# Side-chain changes in an antibody Fv directed at a CxxH/CxxC protein

The target is a CxxH/CxxC protein from Bacillales: MGYNKINTIMKGFLSMIYCCLDDVDLALEAIVDKTQLAPVIDQIPKEEQLSTRCEYCGAPAVYIVTNSHSHTECGQ

The starting Fv, numbered sequentially along each chain, is: VH: EVQLQQSGAELVRPGASVKLSCTASGFTITSAYIHWVKQRPEQGLEWIGRIDVSKGYTRYAPKFQDKATITADTSSNTAYLQLSSLTSEDTAVYYCTREEADGIYKLDYWGQGTTLTVSS VL: DIQMTQTTSSLSASLGDRVTISCRASQDVDGYLNWYQQKPDGTVKLLIYYADNLESGVPSRFSGSGSGTDYSLTISNLEQEDIATYFCQQMGSSYVTFGGGTKLEIK

A model of the two together, with the target as the first chain:
């Protein structure tokens, strides 16, 4: 088992926040505050943006902010 | 059937505050964003802001940030718009409108509007 | 802040005509553009959402088109009930904005 990675996932759990361009700073701060880890930001594929809303304002989300390099990993 | 029923017309003095209501039927407002829109006489529609009712997050147009407060009461299925420090510029019709939280970005149902008159 | 511009503020047409109302955004709204009808009594109704989707219950003589910054509402075969003001509205950012409206009169 990956010692530090698994402990981080099991202890801090994967966190992810969908956000629009205007709210990315809020999402970054929230991930840092919640997990105490450096956040990772990725762009949502265009075809997924129509169905995914910004956490804070409800506009179409264009970014996902996580404490992981992959937003498709389980571990919520 | 989905409906948004707004409170009756208001006549208020400058400097006062007012709280307008928007009661939903046919859906639970926690499934929605509730938006508020202003229309001055002979003018267009002006977005005030919205509330994500389930999360409690609000977003306001910059010019309304210090004028408007949007709230909701889930037990009465009602959203509210409070306007403070009223002036003649606040004389308008105010609409509430629904956006489904898990739907496509649209304002699909509108209240009938509430006329606010600020009389000096 | 995304500005929505409807350059035609008033339009007069005849029954049975085909009318096109234009809307321009100050920046790309990625198709998150809706159209609303406001009747003279103040009643507001959604017509078109996401540029070209017809809302349920809206007559098929209404259609939307466009992309990027330029959008249009077309009303074919105008009827008396189409006397109204038409607003475009973008919903692709954290702030919502409406166009200034186009008032349609039937002569």
């Amino acid at each position: 088992m990956g010692y530090n990675k698994i402990n981080t996932i099991m202890k801090g759990f994967l966190s992810m926040i969908y956000c629009c361009l205007d709210d990315v700073d809020l999402a970054l701060e929230a991930i840092v505050d919640k997990t105490q880890l450096a956040p990772v930001i990725d762009q949502i594929p265009k075809e997924e943006q129509l169905s995914t809303r910004c956490e804070y304002c409800g506009a179409p989300a264009v970014y996902i902010v996580t404490n992981s390099h992959s937003h498709t990993e389980c571990g919520q | 059937e989905v409906q948004l029923q707004q409170s009756g017309a208001e006549l208020v003095r400058p400097g006062a505050s007012v709280k307008l209501s928007c009661t939903a039927s046919g859906f639970t407002i926690t499934s929605a964003y509730i938006h508020w829109v202003k229309q001055r006489p002979e003018q267009g529609l002006e977005w005030i802001g919205r509330i994500d009712v389930s999360k409690g997050y609000t977003r306001y147009a910059p010019k309304f940030q210090d004028k408007a407060t949007i709230t909701a009461d889930t037990s009465s299925n009602t959203a509210y718009l409070q306007l403070s420090s009223l002036t003649s510029e606040d004389t308008a019709v105010y609409y509430c409108t629904r956006e489904e939280a898990d739907g496509i970005y649209k304002l699909d149902y509108w209240g009938q509007g509430t006329t606010l008159t600020v009389s000096s | 802040d995304i500005q929505m511009t409807q350059t035609t503020s008033s339009l007069s047409a005849s029954l049975g005509d085909r009318v096109t109302i234009s809307c321009r955004a100050s920046q790309d709204v990625d198709g998150y553009l809706n159209w609303y009808q406001q009747k003279p009594d103040g009643t507001v109704k959604l017509l078109i959402y996401y540029a070209d989707n017809l809302e349920s219950g809206v007559p098929s003589r209404f259609s939307g088109s466009g992309s990027g910054t330029d959008y249009s509402l077309t009303i074919s075969n105008l009827e008396q009930e189409d006397i109204a003001t038409y607003f475009c509205q973008q919903m692709g950012s954290s702030y919502v904005t409406f166009g200034g409206g186009t008032k349609l009169e039937i002569k």

All structures and effects described here come from computation, and none was measured experimentally.

Step 1. With heavy R50K + heavy Y57L + light S94F, predicted affinity falls sharply, and the model cannot place the Fv reliably. In the starting design, heavy R50 hydrogen-bonds to the backbone of target C57, heavy Y57 lies against target E55 and Y56, and light S94 hydrogen-bonds to target D22. Lysine has less reach than arginine, leucine less flat surface than tyrosine, and phenylalanine no hydroxyl. Any of these could contribute to the loss.

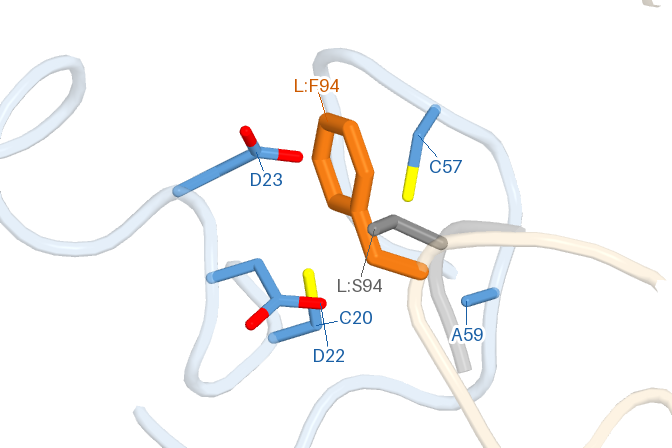
Light S94F laid onto the starting pose near target D22, D23 and C57, with the old side chain gray, the new one orange and target residues blue. Dashes in these pictures mark polar contacts in a single prediction; a bond that most other predictions lack is treated as absent in the text.

Step 2. Heavy Y105F leaves predicted affinity about level with the starting design and is not kept. The tyrosine, in CDR-H3, hydrogen-bonds to the backbone of target L50 and T52 and rests against target L50, R53 and P60. Phenylalanine gives up the hydrogen bonds but retains the packing and adds target A59. Nonpolar contact therefore seems to matter more here than the hydroxyl.

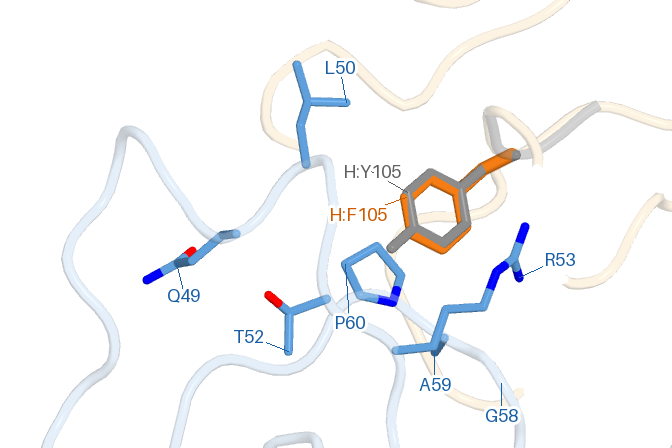
Heavy Y105F among target L50, T52, R53, A59 and P60.

Step 3. Heavy A101Y is computed to be neutral and is set aside. Both residues hydrogen-bond to target R53 through their own backbone, and the added ring finds no contact on the target.

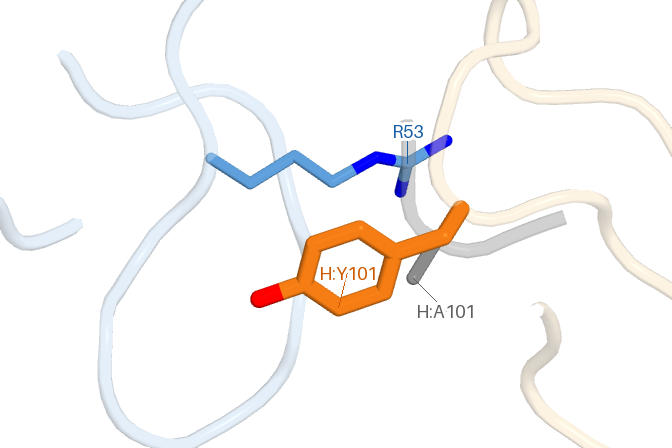
Heavy A101Y beside target R53.

Step 4. Heavy E99S is computed to be highly unfavorable, leaving no dependable model of the complex. The glutamate in CDR-H3 forms a salt bridge with target R53, which the short, uncharged serine cannot replace. This charge pair probably anchors the interface.

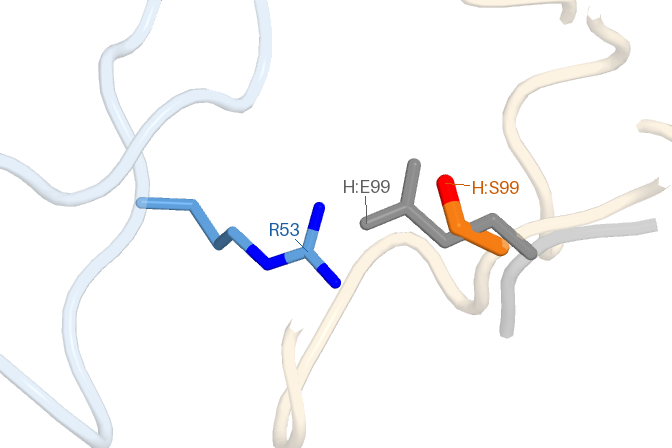
Heavy E99S and target R53.

Step 5. Light S93R raises predicted affinity and gives the best design so far. The serine, in CDR-L3, only grazes target D22 and A59. Arginine lies against target L21 and D22 and forms a salt bridge with D22, so both its length and its charge appear to suit this acidic loop. The gain comes even though heavy K55 loses its salt bridge to target E55 and heavy Y57 loosens from target E55 and Y56.

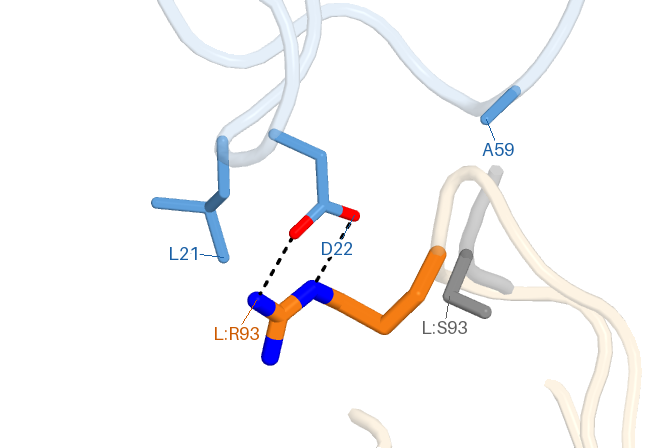
Light S93R with target L21, D22 and A59.

Step 6. Heavy R59A + heavy A101L + light Y50F comes out far behind in the prediction, with the binding mode unresolved. Beforehand, heavy R59 forms a salt bridge with target D23 and touches target C57, heavy A101 binds target R53 through its backbone, and light Y50 contacts target L50. Losing the arginine is a plausible cause, since heavy position 101 tolerates tyrosine and light F50 retains a ring, but the changes are not tested separately.

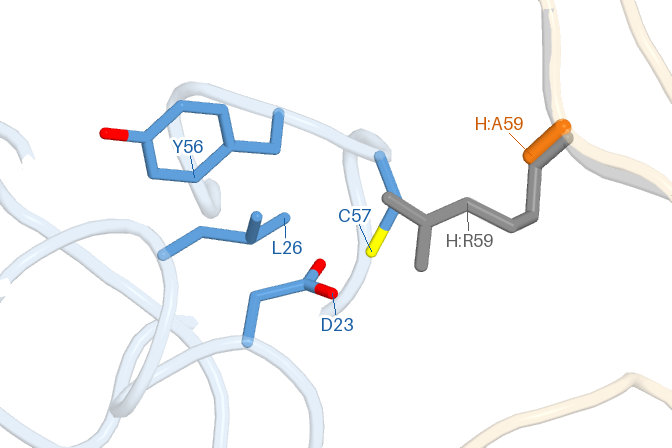
Heavy R59A laid onto the earlier pose, near target D23, L26, Y56 and C57.

Step 7. Predicted affinity decreases with light Y50R. Like the tyrosine in CDR-L2, the arginine contacts target L50, a helix residue. However, heavy A101 and G103 lose their backbone hydrogen bonds to target R53, and heavy Y105 loses its bond to target T52. A flexible, charged side chain may be a poorer partner for the leucine and may unsettle CDR-H3.

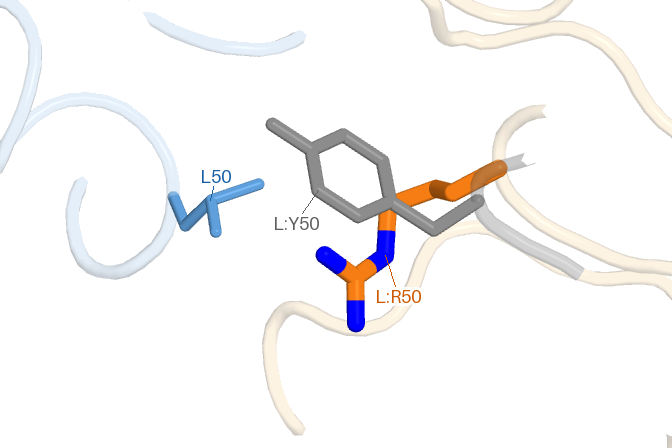
Light Y50R next to target L50.

Step 8. Heavy E100D + heavy G103N + light Y32F is expected to be a much weaker binder, and its placement on the target is uncertain. In the best design so far, heavy E100 and G103 make backbone hydrogen bonds to target R53, while light Y32 sits against target L50 and P60. The new side chains could alter the shape of CDR-H3, or the light Y32 hydroxyl could matter. The result does not distinguish these possibilities.

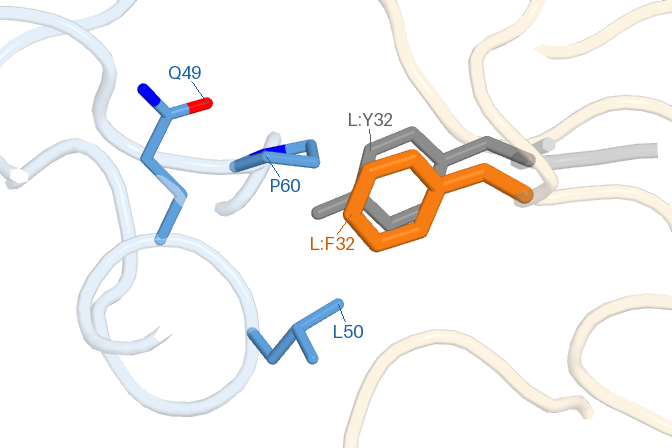
Light Y32F with target Q49, L50 and P60.

Step 9. Predicted affinity increases with heavy E99D, which is carried forward alongside light S93R. Aspartate preserves the salt bridge with target R53 on a shorter side chain. Heavy R50 now also rests against target C57, and heavy Y105 exchanges its hydrogen bond to the backbone of target L50 for one to target Q49. Taken with step 4, this suggests that the negative charge is needed and that the shorter acid lets the surfaces fit better.

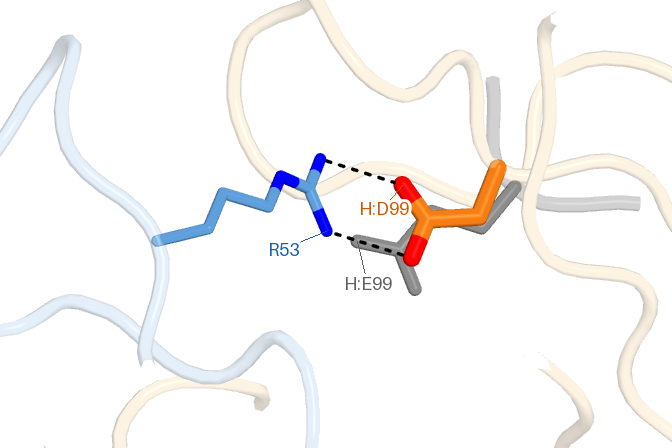
Heavy E99D facing target R53.

Step 10. Light M91S comes out behind in the prediction. Methionine and serine both make only marginal contact with target P60, so the contacts do not explain the decrease. The methionine may help support the surrounding binder loops.

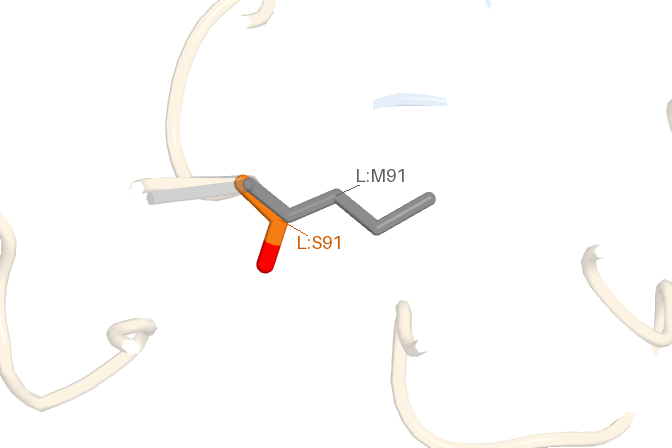
Light M91S, with no target residue near enough to be drawn.

Step 11. For heavy K55A + heavy D99N + light Y32H, predicted affinity falls steeply and no reliable complex emerges. Heavy K55 has little contact with target E55 at this stage. Heavy D99N, however, removes the charge that pairs with target R53, and light Y32H puts a smaller, more polar ring in place of the tyrosine against target L50 and P60. The lost charge is a likely contributor given step 4, though it is not isolated here.

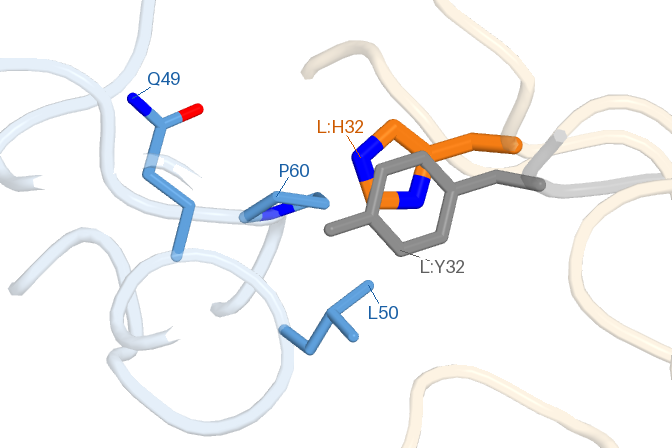
Light Y32H near target Q49, L50 and P60.

Step 12. Heavy D99L + heavy G103Q + light D30W is computed to be strongly unfavorable, and the model settles on no clear pose. The changes remove the acids that pair heavy D99 with target R53 and light D30 with target K46. They also add a long side chain at heavy G103, whose backbone binds target R53. The result again fits a need for an acid at heavy position 99, without showing what the other changes cost.

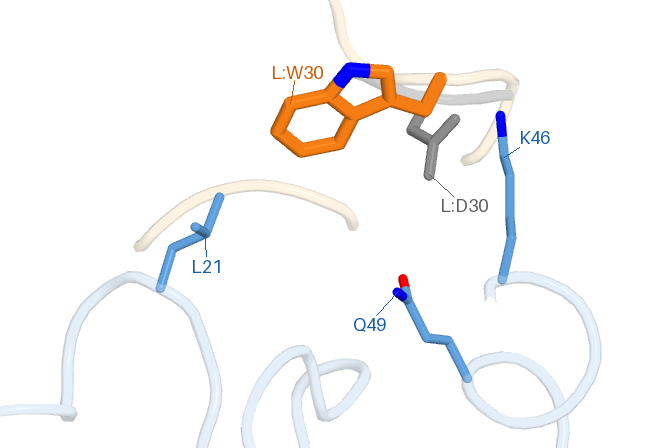
Light D30W laid onto the earlier pose, near target L21, K46 and Q49.

Step 13. Heavy G103A + heavy I104F + heavy Y105I comes out ahead in the prediction and becomes the best design so far. Heavy A103 keeps the backbone hydrogen bond to target R53. Heavy F104 lies against target L50, where the isoleucine no longer had steady contact. Heavy I105 retains packing with target R53 and P60 but gives up contact with target L50 and the hydrogen bonds to target Q49 and T52. Elsewhere, heavy K55 regains its salt bridge with target E55, and heavy A101 loses its bond to target R53. Redistributed nonpolar packing may explain the gain, but no single change can be credited.

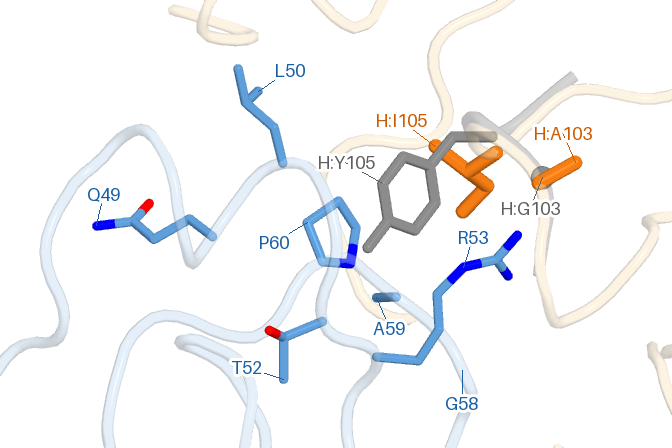
Heavy Y105I and heavy G103A with target L50, T52, R53 and P60.

Step 14. Heavy Y33R + light Y32L + light R93E causes a large decrease in predicted affinity, with no trustworthy bound arrangement. It removes the heavy Y33 ring from target G58 and the light Y32 ring from target L50 and P60. It also reverses the charge facing target D22. Repulsion there would fit step 5, although the loss of either ring could matter too.

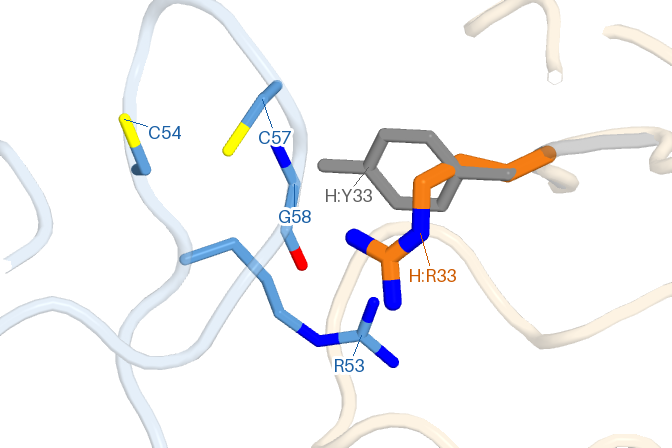
Heavy Y33R laid onto the earlier pose, near target R53, C54, C57 and G58.

Step 15. Heavy Y57R makes little difference to predicted affinity and is not adopted. The tyrosine, in CDR-H2, only brushes target E55 and Y56. Arginine forms a salt bridge with E55, hydrogen-bonds to its backbone and lies against Y56. Heavy K55 loses its own salt bridge to target E55, so one charge pair seems simply to replace another.

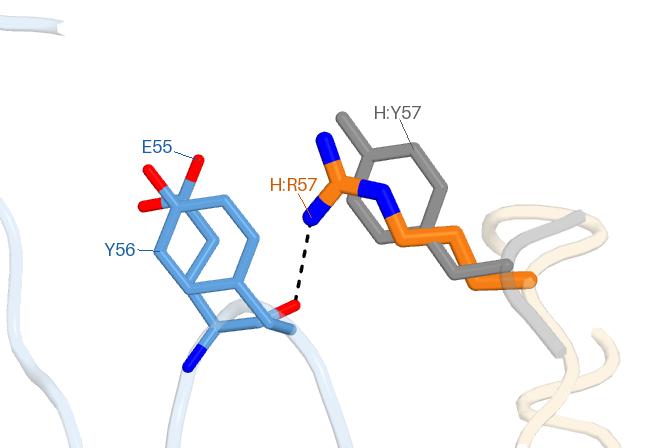
Heavy Y57R beside target E55 and Y56.

The best design overall is that of step 13, carrying heavy E99D + heavy G103A + heavy I104F + heavy Y105I + light S93R. Its interface is modelled with confidence, and it is expected to be a much stronger binder than the starting design.

Its sequence is: VH: EVQLQQSGAELVRPGASVKLSCTASGFTITSAYIHWVKQRPEQGLEWIGRIDVSKGYTRYAPKFQDKATITADTSSNTAYLQLSSLTSEDTAVYYCTRDEADAFIKLDYWGQGTTLTVSS VL: DIQMTQTTSSLSASLGDRVTISCRASQDVDGYLNWYQQKPDGTVKLLIYYADNLESGVPSRFSGSGSGTDYSLTISNLEQEDIATYFCQQMGRSYVTFGGGTKLEIK

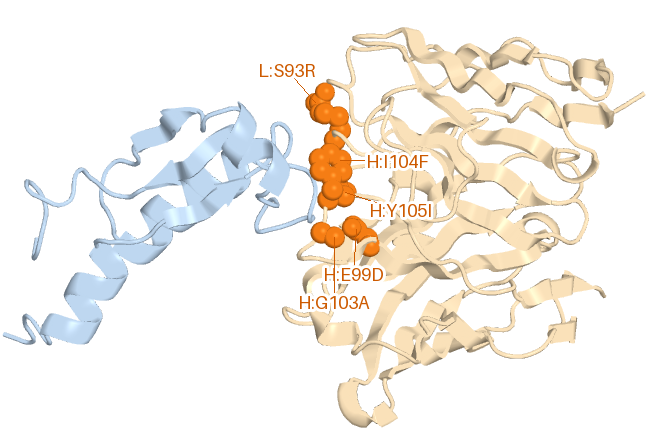
The final complex, with the target pale blue, the binder pale orange and the side chains that differ from the start as orange spheres.

Against this target, the predictions favor an interface built around target R53. That residue is best met by an acid at heavy position 99, preferably aspartate, with backbone hydrogen bonds from heavy positions 100 and 103. They also favor arginine at light position 93, facing target L21 and D22. The salt bridges from heavy R59 to target D23 and from light D30 to target K46 persist in the best design, as does the hydrogen bond from heavy R50 to target C57, though none is tested alone.

Target L50 and P60 suit aromatic or other nonpolar side chains, supplied by heavy F104 and I105 and light Y32 and Y50. The hydroxyl at heavy position 105 appears dispensable, and neither a ring at heavy position 101 nor another positive charge at target E55 brings a predicted gain. The predictions argue against removing the charge at heavy position 99, placing arginine at light position 50, or shrinking light M91 to serine.